Designing a minibinder for a DUF1947 domain-containing protein

The target is a DUF1947 domain-containing protein: MARHFISRKDSKNLIQLCEKINIDAKSWDKVEIDEHRDEKLYYVKSRPYIYIKGDTIIPTLFLLNDTKPENFSITVDDGAVPHVMNGASVFAQGIVSMDKNIKKDSMVFIRDLKNRYIAVGIAERSAEEVLNDRKGSAARVIHHPGDKILVLA

The starting binder is: NAFSGLEPRYQEVARQGLRRIKRGARSPAEFRRQGEVLADELEQIPPEEQIIKAAVLAEIERQLAQ

A model of the two together, with the target as the first chain:
Amino acid sequence: MARHFISRKDSKNLIQLCEKINIDAKSWDKVEIDEHRDEKLYYVKSRPYIYIKGDTIIPTLFLLNDTKPENFSITVDDGAVPHVMNGASVFAQGIVSMDKNIKKDSMVFIRDLKNRYIAVGIAERSAEEVLNDRKGSAARVIHHPGDKILVLA
Amino acid sequence: NAFSGLEPRYQEVARQGLRRIKRGARSPAEFRRQGEVLADELEQIPPEEQIIKAAVLAEIERQLAQ
Repeated sequence: MARHFISRKDSKNLIQLCEKINIDAKSWDKVEIDEHRDEKLYYVKSRPYIYIKGDTIIPTLFLLNDTKPENFSITVDDGAVPHVMNGASVFAQGIVSMDKNIKKDSMVFIRDLKNRYIAVGIAERSAEEVLNDRKGSAARVIHHPGDKILVLA
Repeated sequence: NAFSGLEPRYQEVARQGLRRIKRGARSPAEFRRQGEVLADELEQIPPEEQIIKAAVLAEIERQLAQ
């Protein structure tokens, strides 16, 4: 389907979907959608912001770097950056800080020491658990630079 | 080499990203399109945003010429 502007009803639905992943979409206007098969890509200011496939909802790195959300963020050290940007899990030993509101299965926004957002993940344990023992995997990566979510076939 | 001006950590990210895209692309056009998205994504991650994008775009063209 050709990219087109969404209705007010669809905008309200998008706001509710974004709340599930802790993204505030209330101020977005002139939102466009591009659809192909079972994939949807929403654009704000001509930038892809939200990818949807079935029940999977993923914010893009464009959205994250435009808005720089503090909630549900994980800050990683310089050594972790290239591995996480290639899709490796975030390990507790590479974490500099982790939002205390993160629970198991929270969507997390992974950033470097200079607040540059480099990946999207799913927390495998709560922030309390990770920061207490500082061992093992803290989050798996579900979106990183060069994955295919921004290219609808 | 197109990546020589980048910090080593970004060189490896760009190289592995393009390698992954090349393996998965079904055509030269798909490789170019996906590679350009990668270039744009890496541009969002300062401090070398213009250098990173230019380097990735140059490497895309080099691989298409092979």

Every structure and binding effect described here is computed rather than measured.

How does the swap I45T fare against the starting binder? It ranks worse. Ile45, on the binder's second helix, rests against the target's Met85, Arg116 and Ile118. The new design has no reliable pose, but threonine is probably too small and polar for this largely greasy patch.

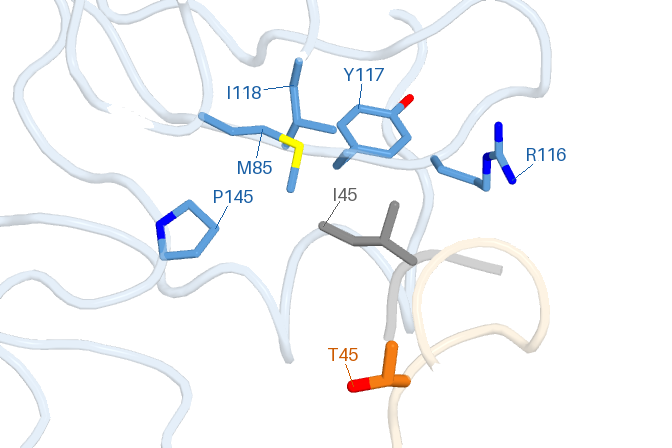
I45T is laid onto the earlier pose, with the old side chain gray, the new one orange and target residues, including Met85, Arg116 and Ile118, blue. Only one of the repeated predictions is pictured each time, with dashes for its possible hydrogen bonds; a bond that most other predictions lack is treated as absent in the text.

What does R20K/I21M/R33N/E41R do? It brings a predicted loss. The binder's Arg20 and Glu41 hydrogen-bond to the target backbone at Pro145 and Gly146 respectively, while Ile21 and Arg33 only graze the target. Reversing the charge at 41 is a plausible cause, but the swaps come together and the new pose is uncertain.

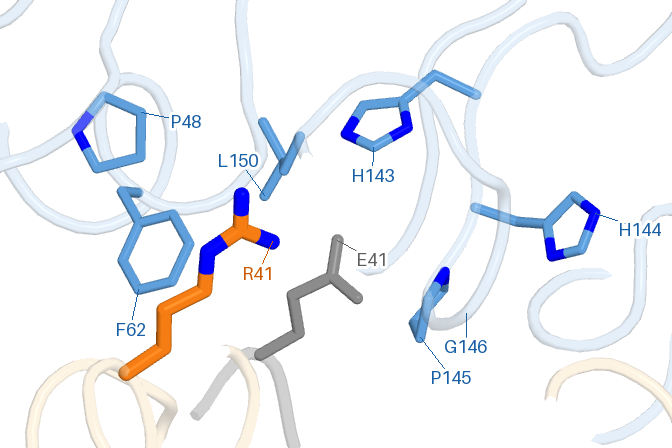
E41R is laid onto the earlier pose near target Phe62, Pro145 and Gly146.

How does Q16H/G24W/Q34E/Q44W compare? It ranks about the same and is not kept. The binder's His16 and Glu34 still touch target Asn86 and Val151 respectively. Its Trp24 lies along target residues Gly146 to Lys148, and its Trp44 meets target Arg47, Phe62 and Asn65. The added packing may offset the hydrogen bonds lost at positions 16, 24 and 44.

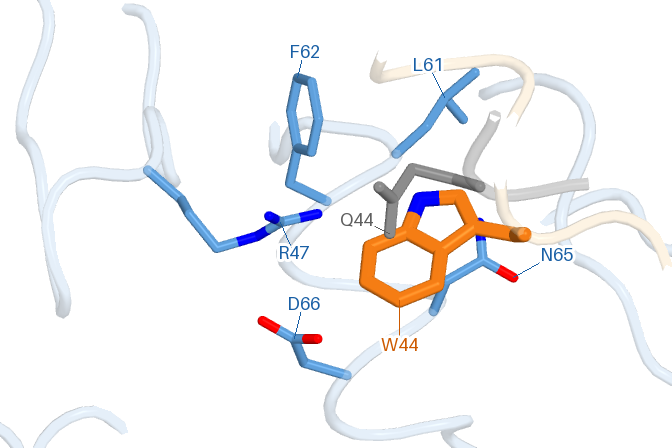
Q44W appears beside target Arg47, Phe62 and Asn65.

What follows from L38Y? Predicted binding is essentially unchanged, so the starting binder remains the current lead. Tyrosine covers target Pro145 and Gly146 as leucine does, and a new hydrogen bond from binder Arg20 to target Asn86 brings no evident benefit.

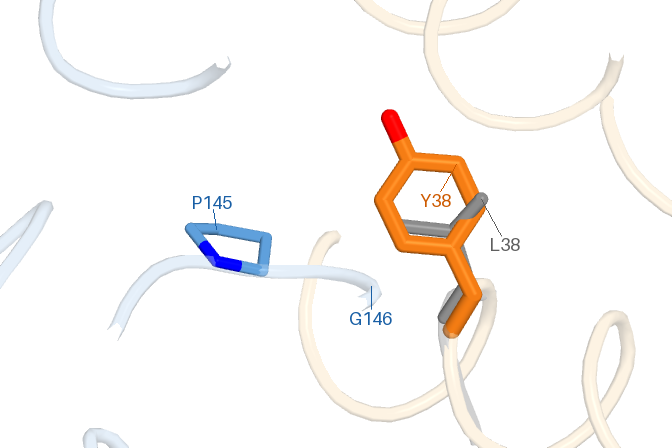
L38Y appears beside target Pro145 and Gly146.

Where does E12D/L38V/E41D/I45L stand? It is a poorer predicted binder and cannot be placed with confidence. Binder Glu12 hardly reaches the target, but Leu38 and Glu41 both meet target Pro145 and Gly146. Shortening them may put that loop out of reach, and reshaping binder Ile45 could also contribute.

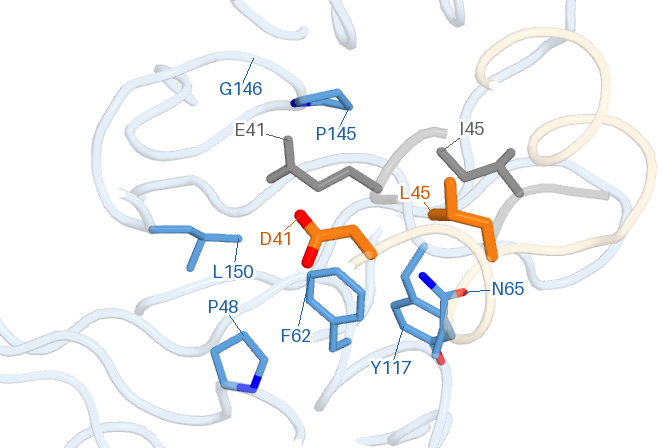
E41D/I45L is laid onto the earlier pose near target Phe62, Pro145 and Gly146.

What happens with V13T/I21W/L38G/Q44L? The design ranks worse, and its pose is unresolved. In the current lead, Val13 touches target Pro82 and Met85, Leu38 covers target Pro145, and Gln44 hydrogen-bonds to target Arg47. Added polarity at 13, bulk at 21, or the loss of packing at 38 or bonding at 44 could each be responsible.

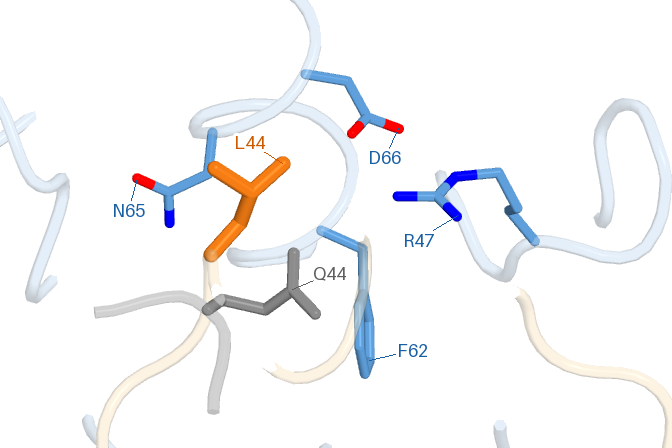
Q44L appears with target Arg47, Phe62 and Asn65.

How does N1R/V13L/L42F fare? It ranks better and becomes the current lead. The pose shifts, and Leu13 on the binder's first helix reaches target Met85, Asn86 and Pro145, where valine meets Pro82 and Met85. Binder Phe42 keeps leucine's contact with target Pro145, while position 1 has no lasting contact either way. Larger hydrophobic side chains may fill this region better, though no swap can be credited alone.

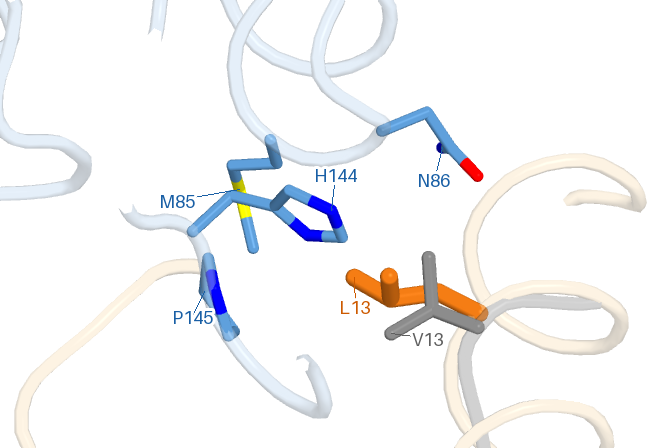
V13L appears near target Met85, Asn86 and Pro145, with the old binder laid onto the new pose.

What does I51A do? It is expected to reduce affinity and leaves the pose uncertain. Ile51, on the binder's third helix, has no consistent target contact, so the interface does not explain this. It may support the binder's own fold.

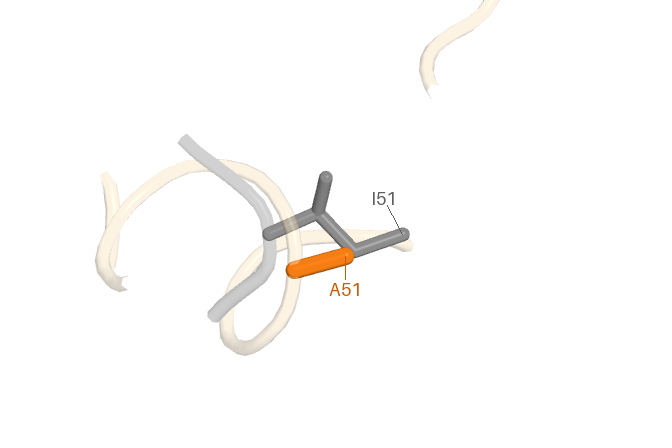
I51A is shown with no target residue close enough to draw.

How does D40E/I45T/P47E/E48D compare? It is a predicted loss, without a dependable pose. In the current lead, Asp40 touches target Phe62 and Ile45 touches target Met85 and Pro145, while loop positions 47 and 48 make little contact. Threonine at 45 is a suspect, given its earlier result alone.

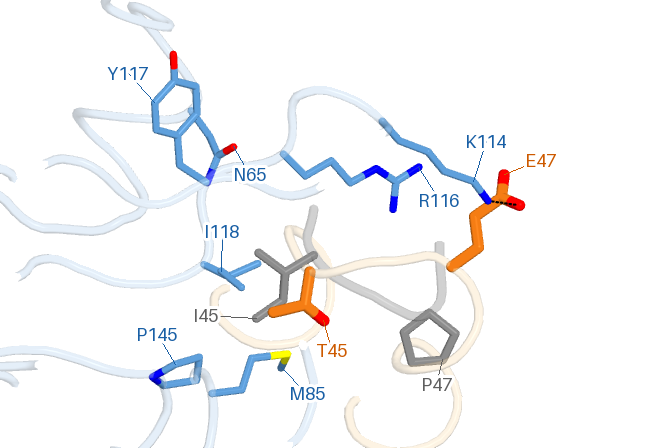
I45T/P47E appears with target Met85, Arg116 and Pro145.

What comes of Y10R/I21N/Q34E/V37L? It ranks far worse, and no pose can be trusted. Binder Tyr10 lies against target Pro82 and Met85, and binder Val37 against target Pro48 and Phe62; positions 21 and 34 only brush the target. Placing a charge at the nonpolar Pro82 and Met85 patch may be costly, although that effect is not isolated.

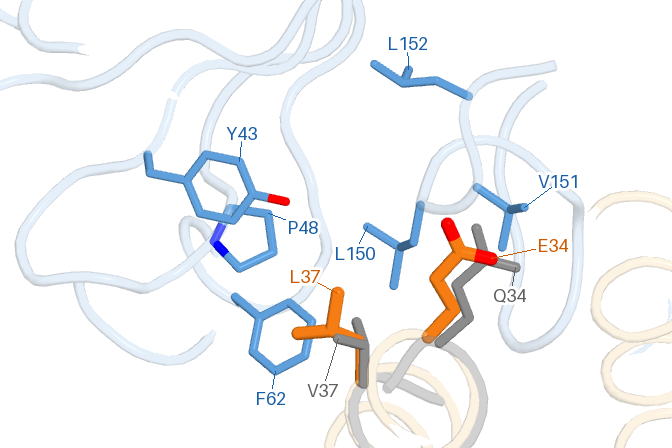
Q34E/V37L appears with target Pro48, Phe62 and Val151.

Where does E41Q stand? It is expected to be a weaker binder. Binder Glu41 sits against target Phe62 and Pro145 and hydrogen-bonds to the backbone of Gly146. The new pose is unclear, but glutamine is nearly the same size, which suggests that the charged carboxylate matters, perhaps as a stronger hydrogen-bond acceptor.

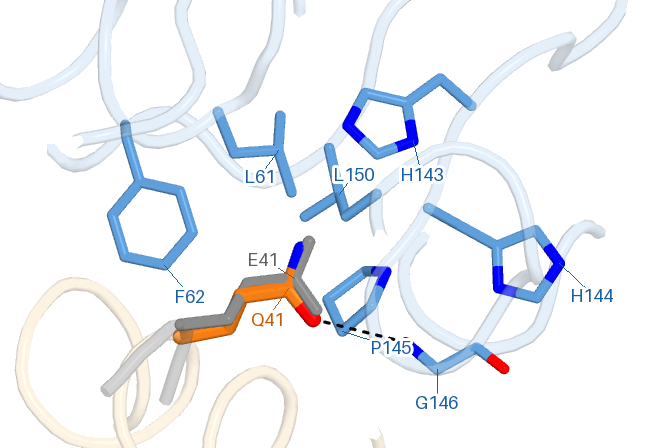
E41Q appears with target Phe62, Pro145 and Gly146.

What happens with P46F? It gives a large predicted gain and becomes the current lead. Proline in this binder loop touches target Val81, Met85, Arg116 and Ile118; phenylalanine, in a shifted pose, touches just Met85 and Arg116. An aromatic ring may suit methionine's sulfur and arginine's flat, charged end. New hydrogen bonds from binder Tyr10 to target Arg116 and from binder Arg20 to target Asn86 may also help.

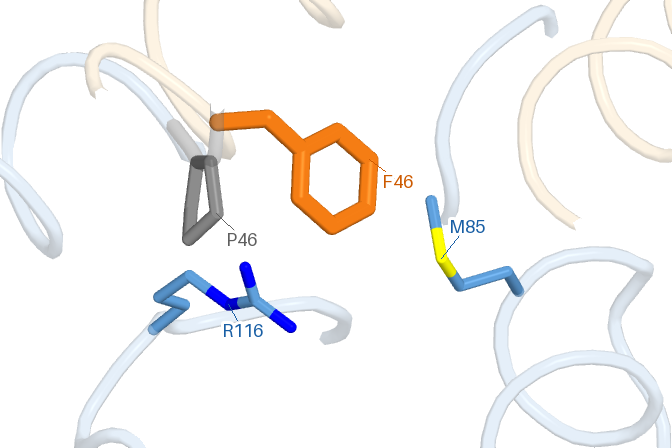
P46F appears beside target Met85 and Arg116, with the old binder laid onto the new pose.

How does L13Y/R20E/V37I/Q44N compare? It is a better predicted binder, and all its swaps are carried forward. Binder Tyr13 adds target Val81 to leucine's contacts with Pro82 and Met85. Binder Asn44 hydrogen-bonds to target Asn65, replacing glutamine's bonds to Arg47, Asp66 and the Phe62 backbone. Binder Glu20 touches target Asn86 without arginine's hydrogen bond, and binder Ile37 keeps target Leu150 but loses Val151. Elsewhere, binder Gln16 bonds to the target's Pro82 backbone, and binder Glu30 forms a salt bridge with target Lys148. The benefit cannot be assigned to one swap.

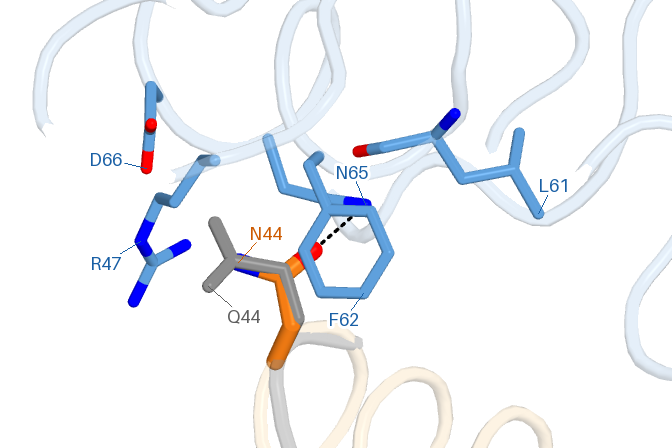
Q44N appears with target Arg47, Phe62, Asn65 and Asp66.

What does E30A/D40K/I45V do? It ranks worse. Alanine removes the salt bridge to target Lys148, lysine scarcely retains aspartate's contact with target Phe62, and valine meets target Leu61 instead of Pro145. A salt bridge from binder Glu48 to target Arg116 also disappears, so lost charge pairing may contribute.

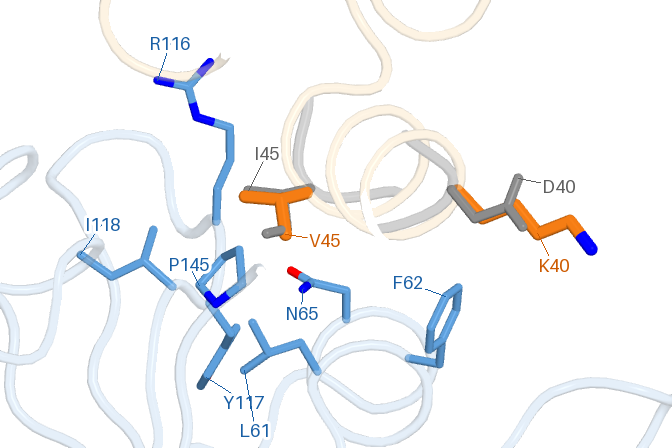
D40K/I45V appears with target Leu61, Phe62 and Pro145.

How does Q16S/E20V/I45A/F46M fare? The predicted loss is large. Binder Met46 only skims target Arg116, giving up the ring's packing there and on Met85. Binder Ser16 lacks the bond to target Pro82, binder Ala45 leaves target Pro145, and binder Glu41 loses its bond to target Gly146. New contacts, including those of binder Val20 with target His144 and Gly146, apparently fail to compensate.

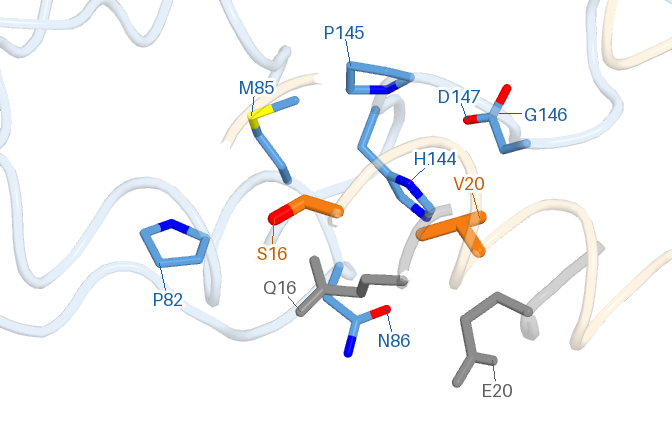
Q16S/E20V appears with target Pro82, Met85, Asn86 and Gly146.

What follows from Y10F? The design ranks level with the current lead, which stays. Without its hydroxyl, the binder's ring loses the hydrogen bond to target Arg116 and makes only glancing contact, suggesting that this bond is dispensable.

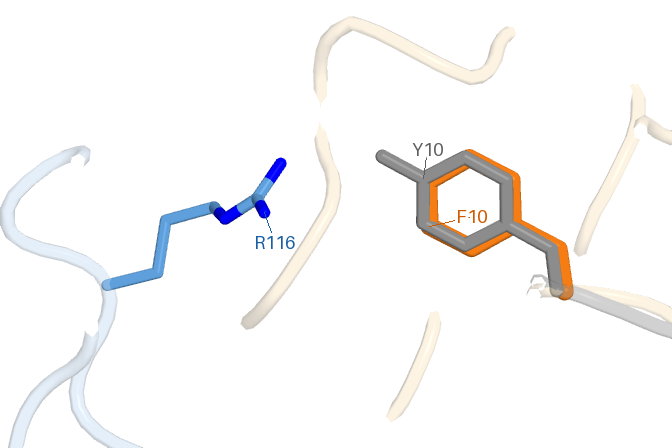
Y10F appears beside target Arg116.

Where does F46L stand? It is expected to reduce affinity sharply. Leucine still meets target Arg116 but loses Met85. Binder Gln16 also lets go of target Pro82 and Asn86, and binder Ile21 of target Gly146. Hydrophobicity alone seems insufficient at 46, where the ring's reach and flat shape probably matter.

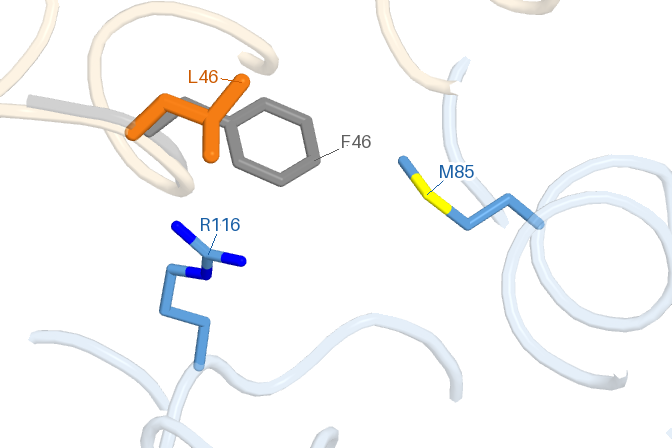
F46L appears beside target Met85 and Arg116.

What comes of Q34K? It is a poorer predicted binder. Binder Gln34 lies against target Lys148, whereas lysine meets target Val151, and the salt bridge from binder Glu30 to Lys148 is lost. Repulsion between the lysines may outweigh a new hydrogen bond from binder Asn44 to target Asp66.

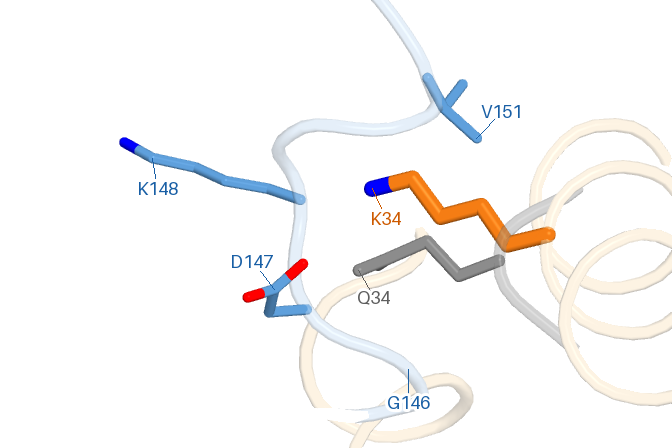
Q34K appears with target Lys148 and Val151.

How does D40H/F42A/I45L compare? It ranks far worse and has no reliable pose. In the current lead, Asp40 touches target Phe62, Phe42 spans target Met85 and Pro145, and Ile45 also meets that proline. Removing the ring at 42 probably leaves a hollow, though the other swaps may share the blame.

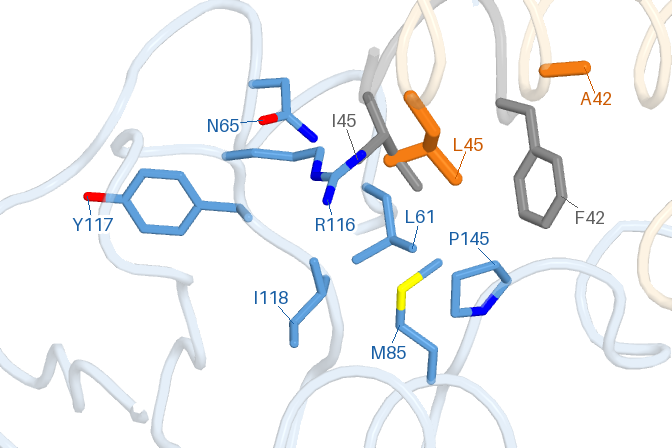
F42A/I45L is laid out near target Met85, Arg116 and Pro145.

The best design overall carries N1R/V13Y/R20E/V37I/L42F/Q44N/P46F and ranks far better than the starting binder: RAFSGLEPRYQEYARQGLREIKRGARSPAEFRRQGEILADEFENIFPEEQIIKAAVLAEIERQLAQ

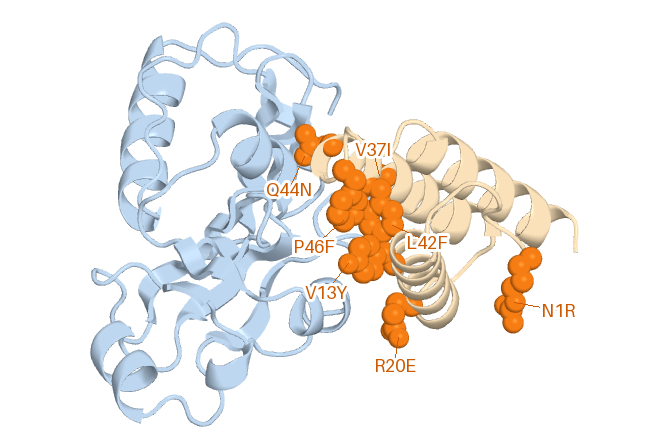
The final complex shows the target in pale blue and the binder in pale orange, with side chains that differ from the start as orange spheres.

The predictions favor a binder that covers the target's Met85 and Pro145 with large nonpolar side chains. The clearest evidence at the interface supports phenylalanine at 46, spanning target Met85 and Arg116, glutamate at 41, bonding to the target's Gly146 backbone, and isoleucine at 45. The binder's aromatic Tyr13 and Phe42, its polar Asn44 near target Asn65, and its acidic Glu30 opposite target Lys148 also appear favorable, though they are only changed alongside other residues. The predictions disfavor leucine or proline at 46, glutamine at 41, threonine at 45, lysine at 34, and trimming Ile51 to alanine, even though that residue has no steady contact with the target.